# Binder on an Archaeal RNA Methyltransferase: One Helix Pair, Many Substitutions

Our target was a TrmJ/YjtD family RNA methyltransferase from Archaea, or possibly one domain of it. The binder was a 65-residue minibinder.

Target sequence: MISVVLLGSETSGNIGAIARAMKNFDLKNLIIINPKTDHTNDEALHRAKHAKKVLKNAKIKNYSYFDKKSEDSIFKDFDIIIATTSVLGSDYNIPRLPLTPETLFKNLDFTKKIVLVFGRDGSGLTNKEIKKCDLVLTIPSSANYPALNISHAAAIIFYEIYKITGSNKVNSHIIDASRKEREVILKKINKILDRLEFSTPEKKQTQKIAWENIVNKSFITKREAYALLGFLSKLEKEYE

Starting binder sequence: MTEEEEEIKQRFIRAIIKIIGELKKAIFDVEEALEKDPNSEFYKSMLRRLEAKKDALRSLLYDLQ

Predicted complex (target, then binder):
């Protein structure tokens, strides 16, 4: 389960836009720590469009929520706390050594209680705040203009999660050929190759290797595999 | 990098992320113990070692990606 925390939010428009992005990618749980603006004012609700429920259900917390000693604490509510930052890490800035979304989300256990923490619109999270988190995430961007608007950063991150956990995938009706189907194709190809005359045994072996590579690297669909099997079966019968 | 080498690397990254989560829980437990016994050199030393280990693992993750 993924929850979203906004710490020190400064503009209601960005809160609304983030709520909209949350709904676009099936995220519901919003927590706002120490907001500097009203997350339910007209600007926020206008920007949220059909995601007003995300804003209205949002939990508002004092800054004490971001303290390990507090009875009501982010550190007690979540298993994995992920800081977001626009600053790339270096040997001299160890607290900000960030992972990319690809590396992090590919390797994250989504059965855990996970929270993404976004900082202030302009200044982000402080180094002390980042040090309290378990992992640090950044979106690699152009060195010429690296600062993303916080709502745009959120939308990109939410999409990267959705690619792994989401149910709606483009071309979900297209099915890749199974390992067994690819193995049957290769067996038929090898039977045909064994019946062909080659000037050297090395040439036959070269063909076997080439077809193995083609079939395994081609990302063939189940439909393509069946078409190929039909063709290969016809060839087998013509050589017997 | 081969597909097999890439898979091993990703498994290693996943294991490190899991260990960081376990260290978070261990650190939390030691901090609670220190609240009850603030002068314990045993718990103070343990906390420093756990935090250093977590920091080292975060640095390793950055280098591996």
């Amino acid at each position: 389960m993924i929850s979203v925390v906004l710490l020190g939010s400064e503009t209601s428009g960005n809160i609304g836009a983030i709520a909209r992005a949350m709904k676009n990618f099936d995220l519901k749980n919003l927590i706002i720590i120490n907001p500097k603006t009203d997350h339910t004012n007209d600007e926020a609700l206008h920007r949220a469009k059909h995601a007003k429920k995300v804003l209205k259900n949002a939990k508002i917390k004092n800054y004490s929520y971001f303290d390990k000693k507090s009875e009501d604490s982010i550190f007690k509510d979540f298993d994995i706390i992920i800081a977001t930052t626009s600053v790339l890490g270096s040997d001299y800035n160890i607290p900000r050594l960030p992972l990319t979304p690809e590396t992090l989300f590919k390797n994250l256990d989504f059965t855990k209680k996970i929270v993404l923490v976004f900082g202030r619109d302009g200044s982000g999270l402080t180094n002390k705040e980042i040090k309290k988190c378990d992992l640090v995430l950044t979106i690699p961007s152009s060195a010429n203009y690296p600062a993303l608007n916080i709502s745009h950063a959120a939308a990109i991150i939410f999409y990267e999660i959705y690619k792994i956990t989401g149910s709606n995938k483009v071309n979900s009706h297209i099915i890749d050929a199974s390992r067994k189907e690819r193995e049957v194709i290769l067996k038929k190809i090898n039977k045909i190759l064994d019946r062909l005359e080659f000037s050297t045994p090395e040439k036959k072996q070269t063909q076997k290797i080439a077809w193995e590579n083609i079939v395994n690297k081609s990302f063939i669909t189940k439909r393509e595999a069946y078409a190929l099997l039909g063709f290969l079966s016809k060839l087998e019968k013509e050589y017997e | 990098m081969t597909e097999e080498e890439e898979e091993i690397k990703q498994r290693f990254i996943r294991a490190i992320i899991k260990i960081i989560g376990e260290l978070k829980k261990a650190i939390f437990d030691v901090e609670e113990a220190l609240e009850k016994d603030p002068n314990s050199e045993f718990y103070k030393s343990m906390l420093r070692r756990l935090e250093a280990k977590k920091d080292a693992l975060r640095s390793l993750l950055y280098d591996l990606q």

Every statement about binding here rests on a score computed from a modelled interface, and the structures are models too; nothing was measured.

The site on the target combined several surfaces. There was a greasy stretch around L97, P98 and L99, a polar patch with T103, K106 and N107, a lysine-rich loop at K68 and K69, and an acidic spot at D134. The binder met them with two helices and its C-terminal tail. On helix 1, Q10, I13, R14 and I17 faced the target's N107 region, K24 reached toward F75 and F78, and F28 and E31 lay near K76 and K68. On helix 2, K54 paired with the target's D134, while L61 and Y62 covered the greasy stretch. Q65, in the tail, hydrogen-bonded to the target's backbone.

Each mutant was built on the current lead and compared with it. A substitution was carried forward only if the mutant was predicted to be better.

## K24Y + I27A

With K24Y + I27A in place, predicted binding fell sharply. Both residues sat on helix 1. In the starting design, K24's side chain hydrogen-bonded to the target's backbone at F75 and F78 and packed on D79, I81 and D134, while I27 only grazed K68. The mutant could not be placed on the target with any confidence, so there were no new contacts to read. Losing a positive charge beside two acidic target residues may have hurt, but the pair was not separated. The starting design stayed the current lead.

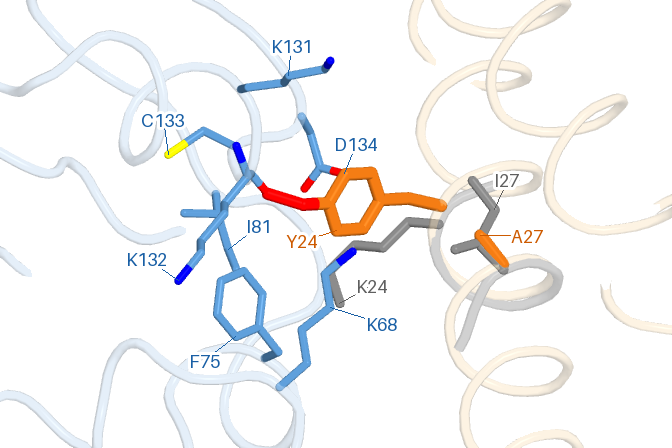
Close-up of K24Y + I27A near the target's K68, F75, I81 and D134, with the old side chains in gray, the new ones in orange and the target's residues in blue. These views use one predicted model apiece and draw its polar contacts as dashes; some don't hold up in repeat predictions, and the text doesn't count them.

## Q10Y + Y62R

After Q10Y + Y62R, the binder was predicted to show a large loss in affinity relative to the current lead. Q10, on helix 1, had packed on the target's K106 and hydrogen-bonded to N107. Y62, on helix 2, had packed on L97 and P98. Again the model gave no trustworthy placement for the mutant. One plausible reason is that arginine brought a charge to a greasy patch that an aromatic ring had covered. Q10Y could equally have contributed, and neither substitution was kept.

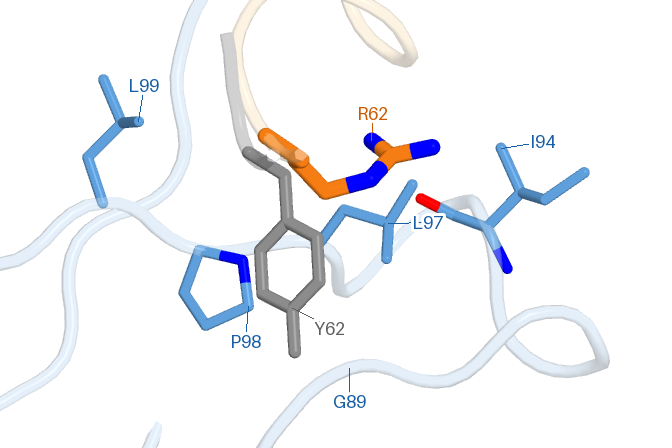
Close-up of Y62R, with the mutant laid onto the earlier design's pose, near the target's L97, P98 and L99.

## K24A + E35R

K24A + E35R left the binder a stronger binder, by prediction. Both positions were on helix 1. A24 gave up the lysine's hydrogen bonds and kept only a faint touch on the target's D134. R35 did the opposite: where E35 had scarcely met K69, the arginine packed on it and its side chain hydrogen-bonded to the backbone of K68. Nearby, the binder's F28 now also packed on F75, and E31 packed on K68. The longer arginine probably helped by reaching the loop, though the two substitutions were never tested apart. Both were carried into the new current lead.

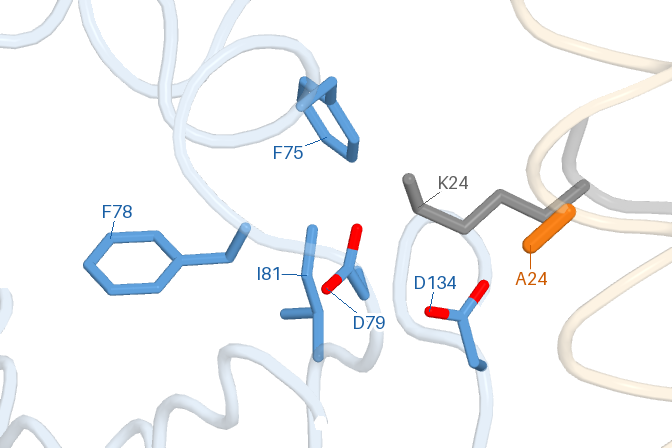
Close-up of K24A near the target's F75, F78, D79, I81 and D134.

## L61Y

For the L61Y mutant, the interface with the target was predicted to bind far worse. L61 sat on helix 2 and packed on the target's L99. With tyrosine there, no reliable pose emerged, so the new side chain's contacts are unknown. This was a single substitution, so the predicted loss belongs to it alone. Tyrosine is bulkier than leucine and carries a polar hydroxyl, and the likeliest reading is that this greasy spot had no room for the extra size. The current lead was unchanged.

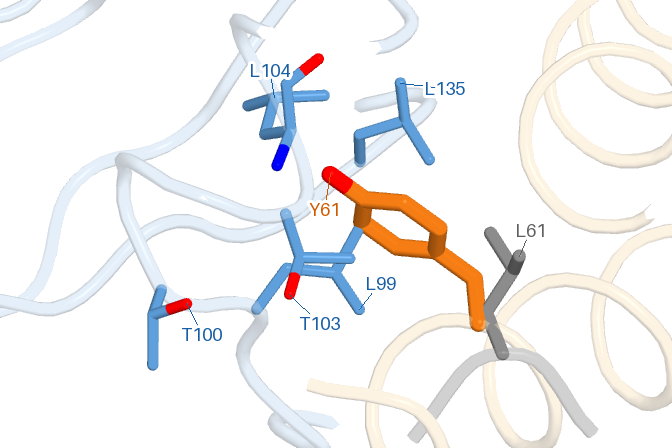
Close-up of L61Y, with the mutant laid onto the earlier design's pose, near the target's L99, T100, T103, L104 and L135.

## A33K + N39G

Affinity of the binder for the target following A33K + N39G, with the current lead as reference, was predicted to be maintained. A33 lay on helix 1 and N39 in the loop between the helices. Neither had a steady contact with the target before, and neither K33 nor G39 made one afterward. That probably explains the flat result: the substitutions changed parts of the binder that the target did not meet. With no predicted gain, they were not carried forward.

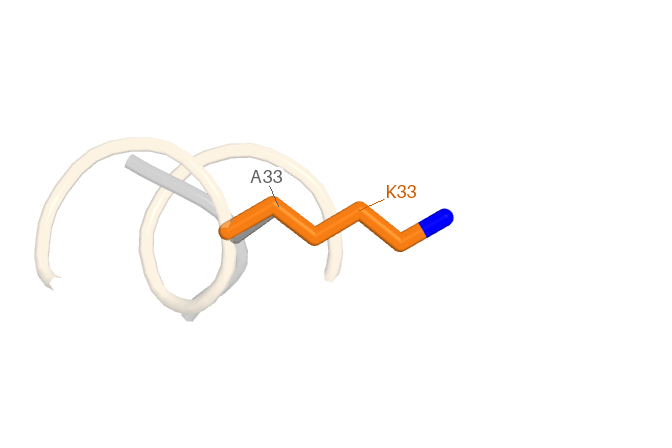
Close-up of A33K, where no target residue is close enough to be drawn.

## F28Y + L61A

The F28Y + L61A mutant was annotated, by prediction, as affinity-enhancing. On helix 1, Y28 packed on the target's F75 and K76, just as F28 had. On helix 2, A61 still packed on L99 despite being much smaller than leucine. The contacts were therefore nearly the same as before and don't account for the gain. One possibility is that the tyrosine kept its aromatic face on the target while its hydroxyl suited a partly polar setting. The credit can't be divided between the two, and both joined the current lead.

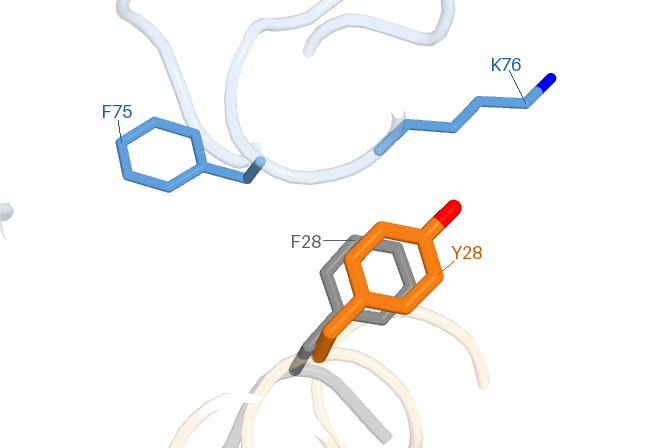
Close-up of F28Y near the target's F75 and K76.

## I13H

With I13H in place, predicted binding dropped steeply. I13 was on helix 1, packing on the target's T103 and N107, and H13 packed on the same two residues. The whole pose shifted, however. The binder's E4 lost a salt bridge with the target's R179, Q10 no longer packed on K106, and R35 lost its hydrogen bond to the backbone of K68. A likely cause is the swap of a greasy side chain for a more polar one at a packed position. Isoleucine stayed in the current lead.

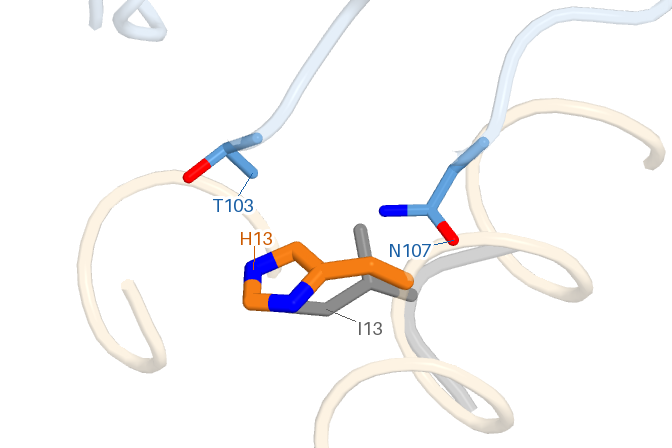
Close-up of I13H near the target's T103 and N107.

## R14H + E31Q

After R14H + E31Q, the binder was predicted to show a loss in affinity relative to the current lead. In helix 1, R14's side chain had hydrogen-bonded to N107 and to the backbone of K106. H14 still packed on N107, but its remaining hydrogen bond to that residue came from the binder's own backbone. Q31 packed on the target's K68 as E31 had. The E4 salt bridge with R179 and the R35 hydrogen bond to the backbone of K68 also disappeared. The shorter histidine probably could not replace arginine's reach, but E31Q may have shared in the loss. Neither was kept.

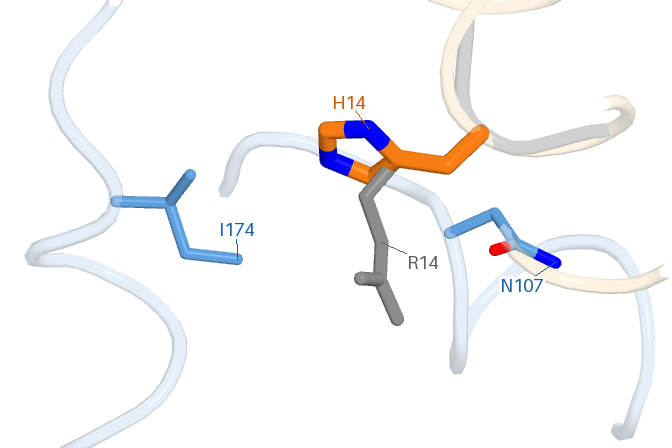
Close-up of R14H, with the old binder laid onto the new pose, near the target's N107 and I174.

## E31Y

E31Y left the binder a stronger binder, according to the prediction. This position on helix 1 faced the target's lysine-rich loop. E31 had packed on K68 alone, while Y31 packed on both K68 and K69. The gain came even though the binder's E4 lost its salt bridge with R179. Since this was a lone substitution, the predicted improvement can be assigned to it. The larger aromatic side chain probably offered the two lysines more surface than glutamate did. Y31 entered the current lead.

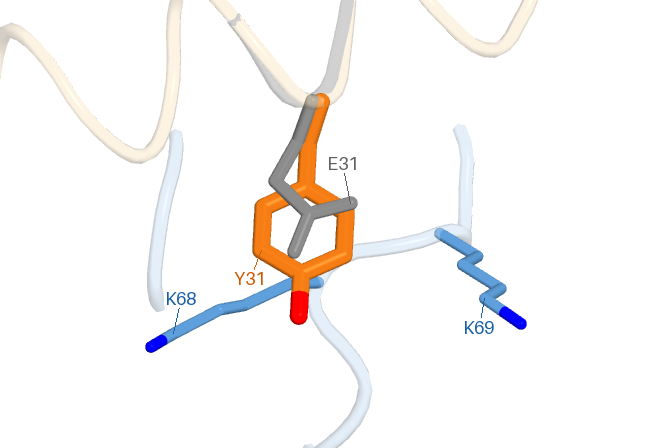
Close-up of E31Y, with the old binder laid onto the new pose, near the target's K68 and K69.

## E7N + A24H

For the E7N + A24H mutant, the interface with the target was predicted to bind no differently. E7, on helix 1, had no steady contact, and neither did N7. Position 24 changed a great deal. A24 had only brushed D79 and D134, whereas H24 hydrogen-bonded to D134 and to the backbone of F75 and F78, and packed on F75, D79, I81 and D134. The binder's I27 also came to pack on K68. The contacts alone don't explain why so many additions brought no predicted gain. A24 and E7 remained in the current lead.

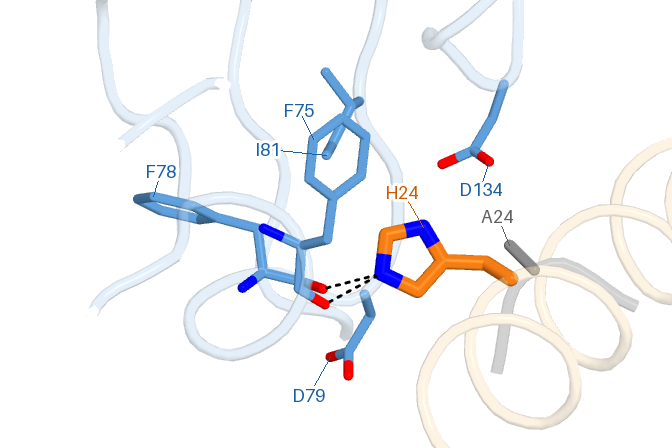
Close-up of A24H near the target's F75, F78, D79, I81 and D134.

## L60Y

Affinity of the binder for the target following L60Y, with the current lead as reference, was predicted to hold steady. L60 was on helix 2 but had no steady contact with the target, and Y60 had none either. The one visible change was at a neighbor: the binder's R58 lost its side-chain hydrogen bond to the backbone of P95. The prediction registered no cost for that. Position 60 probably tolerated the larger, more polar residue because it did not meet the target. The substitution was not carried forward.

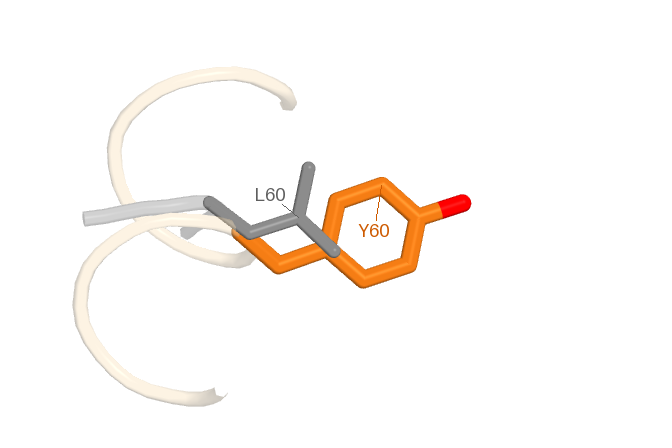
Close-up of L60Y, where no target residue is close enough to be drawn.

## I17L + A24E

The I17L + A24E mutant was annotated, by prediction, as strongly affinity-lowering. Both residues were on helix 1. I17 had packed on the target's N107 and L135, and A24 had lightly touched D79 and D134. The model found no dependable placement for this pair. A glutamate near two acidic target residues would be expected to repel them, which is the more obvious suspect. I17L was the milder change, one greasy side chain for another, but it was not tested alone and can't be cleared. The current lead kept I17 and A24.

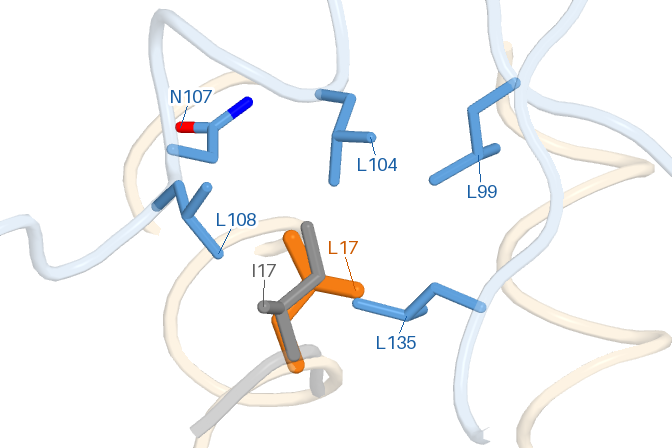
Close-up of I17L, with the mutant laid onto the earlier design's pose, near the target's L99, L104, N107, L108 and L135.

## K54D

With K54D in place, predicted binding fell a long way. On helix 2, K54 had formed a salt bridge with the target's D134, although it also sat near the like-charged K68. D54 paired with R96 instead, and the binder's D55 did the same. Meanwhile E51 lost its salt bridge with K68, R58 its hydrogen bond to the backbone of P95, and A61 its packing on L99. Reversing the charge beside D134 probably undid the original pairing, and the new bridges to R96 did not make up for it in the prediction. K54 stayed.

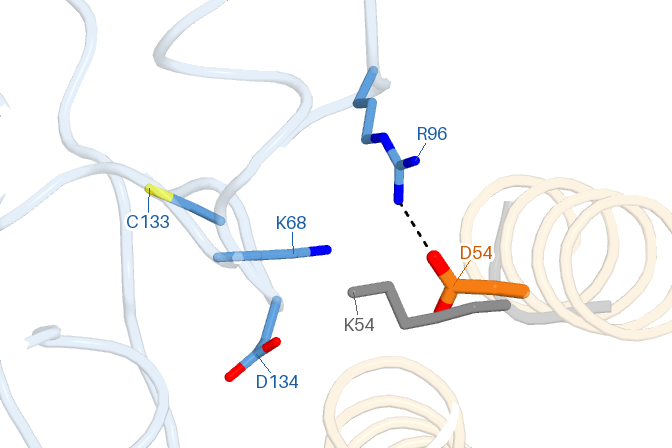
Close-up of K54D near the target's K68, R96, C133 and D134.

## R11N + Q65N

After R11N + Q65N, the binder was predicted to show a large loss in affinity relative to the current lead. R11, on helix 1, had no steady contact before or after. In the C-terminal tail, Q65's side chain had hydrogen-bonded to the backbone of P98 and T100 while packing on L99 and T103. N65 kept the packing and the T100 bond and added a hydrogen bond to T103, but lost the one to P98. Asparagine has the same amide on a shorter side chain, so reduced reach may be the reason. R11N was not ruled out, and the current lead stood.

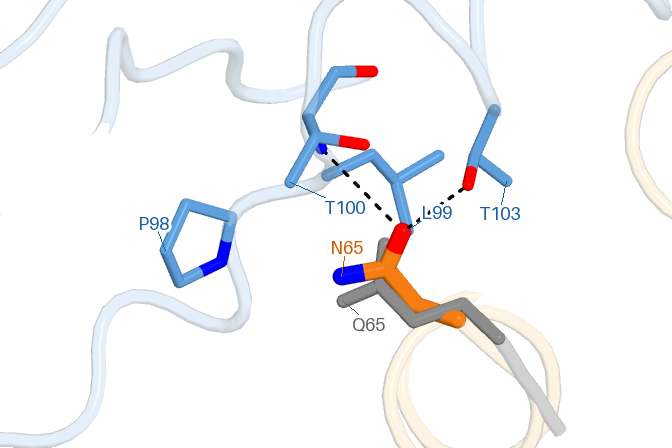
Close-up of Q65N, with the old binder laid onto the new pose, near the target's P98, L99, T100 and T103.

## Q65I

Q65I left the binder a much weaker binder, by prediction. I65 still packed on the target's L99, but the packing on T103 and both hydrogen bonds to the backbone of P98 and T100 were gone. Elsewhere, the binder's R58 hydrogen-bonded to the backbone of C133 instead of P95, and A61 no longer packed on L99. Here the substitution stood alone. The simplest inference is that isoleucine's side chain cannot hydrogen-bond, so grease could not stand in for the amide. Q65 was retained.

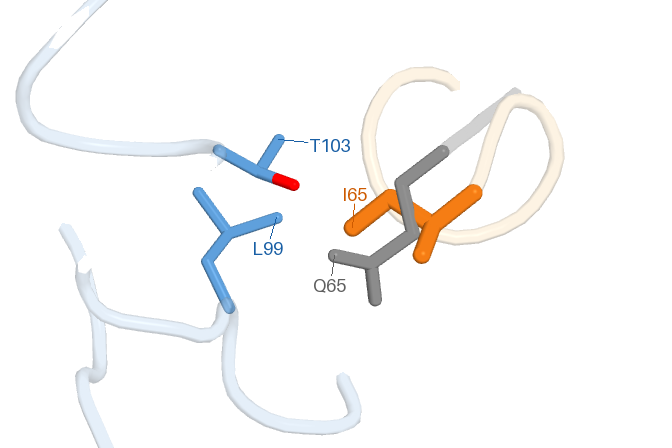
Close-up of Q65I, with the old binder laid onto the new pose, near the target's L99 and T103.

## The Overall Best Design

The best design was the lead established with E31Y. It carried K24A, F28Y, E31Y, E35R and L61A, and was predicted to bind far better than the starting design, through a confidently modelled interface.

Final binder sequence: MTEEEEEIKQRFIRAIIKIIGELAKAIYDVYEALRKDPNSEFYKSMLRRLEAKKDALRSLAYDLQ

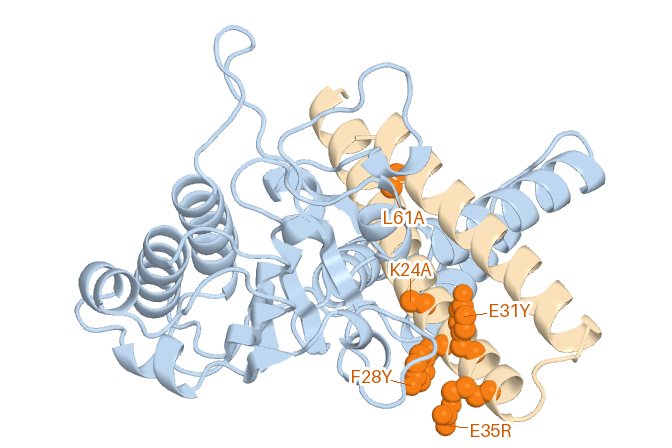
The whole final complex, with the target in pale blue, the binder in pale orange and the side chains that differ from the start shown as orange spheres.

## What This Target Wants from a Binder

The predictions favored a greasy residue at binder position 13, against the target's T103 and N107; histidine there was costly on its own. Beside it, Q10, R14 and I17 served the N107 region in the final model, though their replacements were tested only in pairs.

Facing K68 and K69, position 31 favored tyrosine over glutamate, the clearest single gain. An aromatic residue also suited position 28, near F75 and K76, but F28Y arrived together with L61A. E35R likewise came with K24A, so its own value is uncertain.

Near D134, the predictions favored keeping a positive charge at position 54. At position 24, alanine was enough. Histidine added contacts without a predicted gain, and the tyrosine and glutamate mutants both fared badly, each with a partner substitution.

Against L97, P98 and L99, position 61 should stay small or modest in size, and tyrosine is best avoided. Y62 covers the same stretch, and a charge there is a risk, though not an isolated one. At position 65, glutamine's length and its hydrogen-bonding amide both appear to matter: isoleucine failed alone in the prediction, and asparagine failed alongside R11N.

Positions 33, 39 and 60 made no steady contact and tolerated change, so they offer freedom but little leverage. Contact counting also has limits here, because added contacts did not always bring a predicted gain.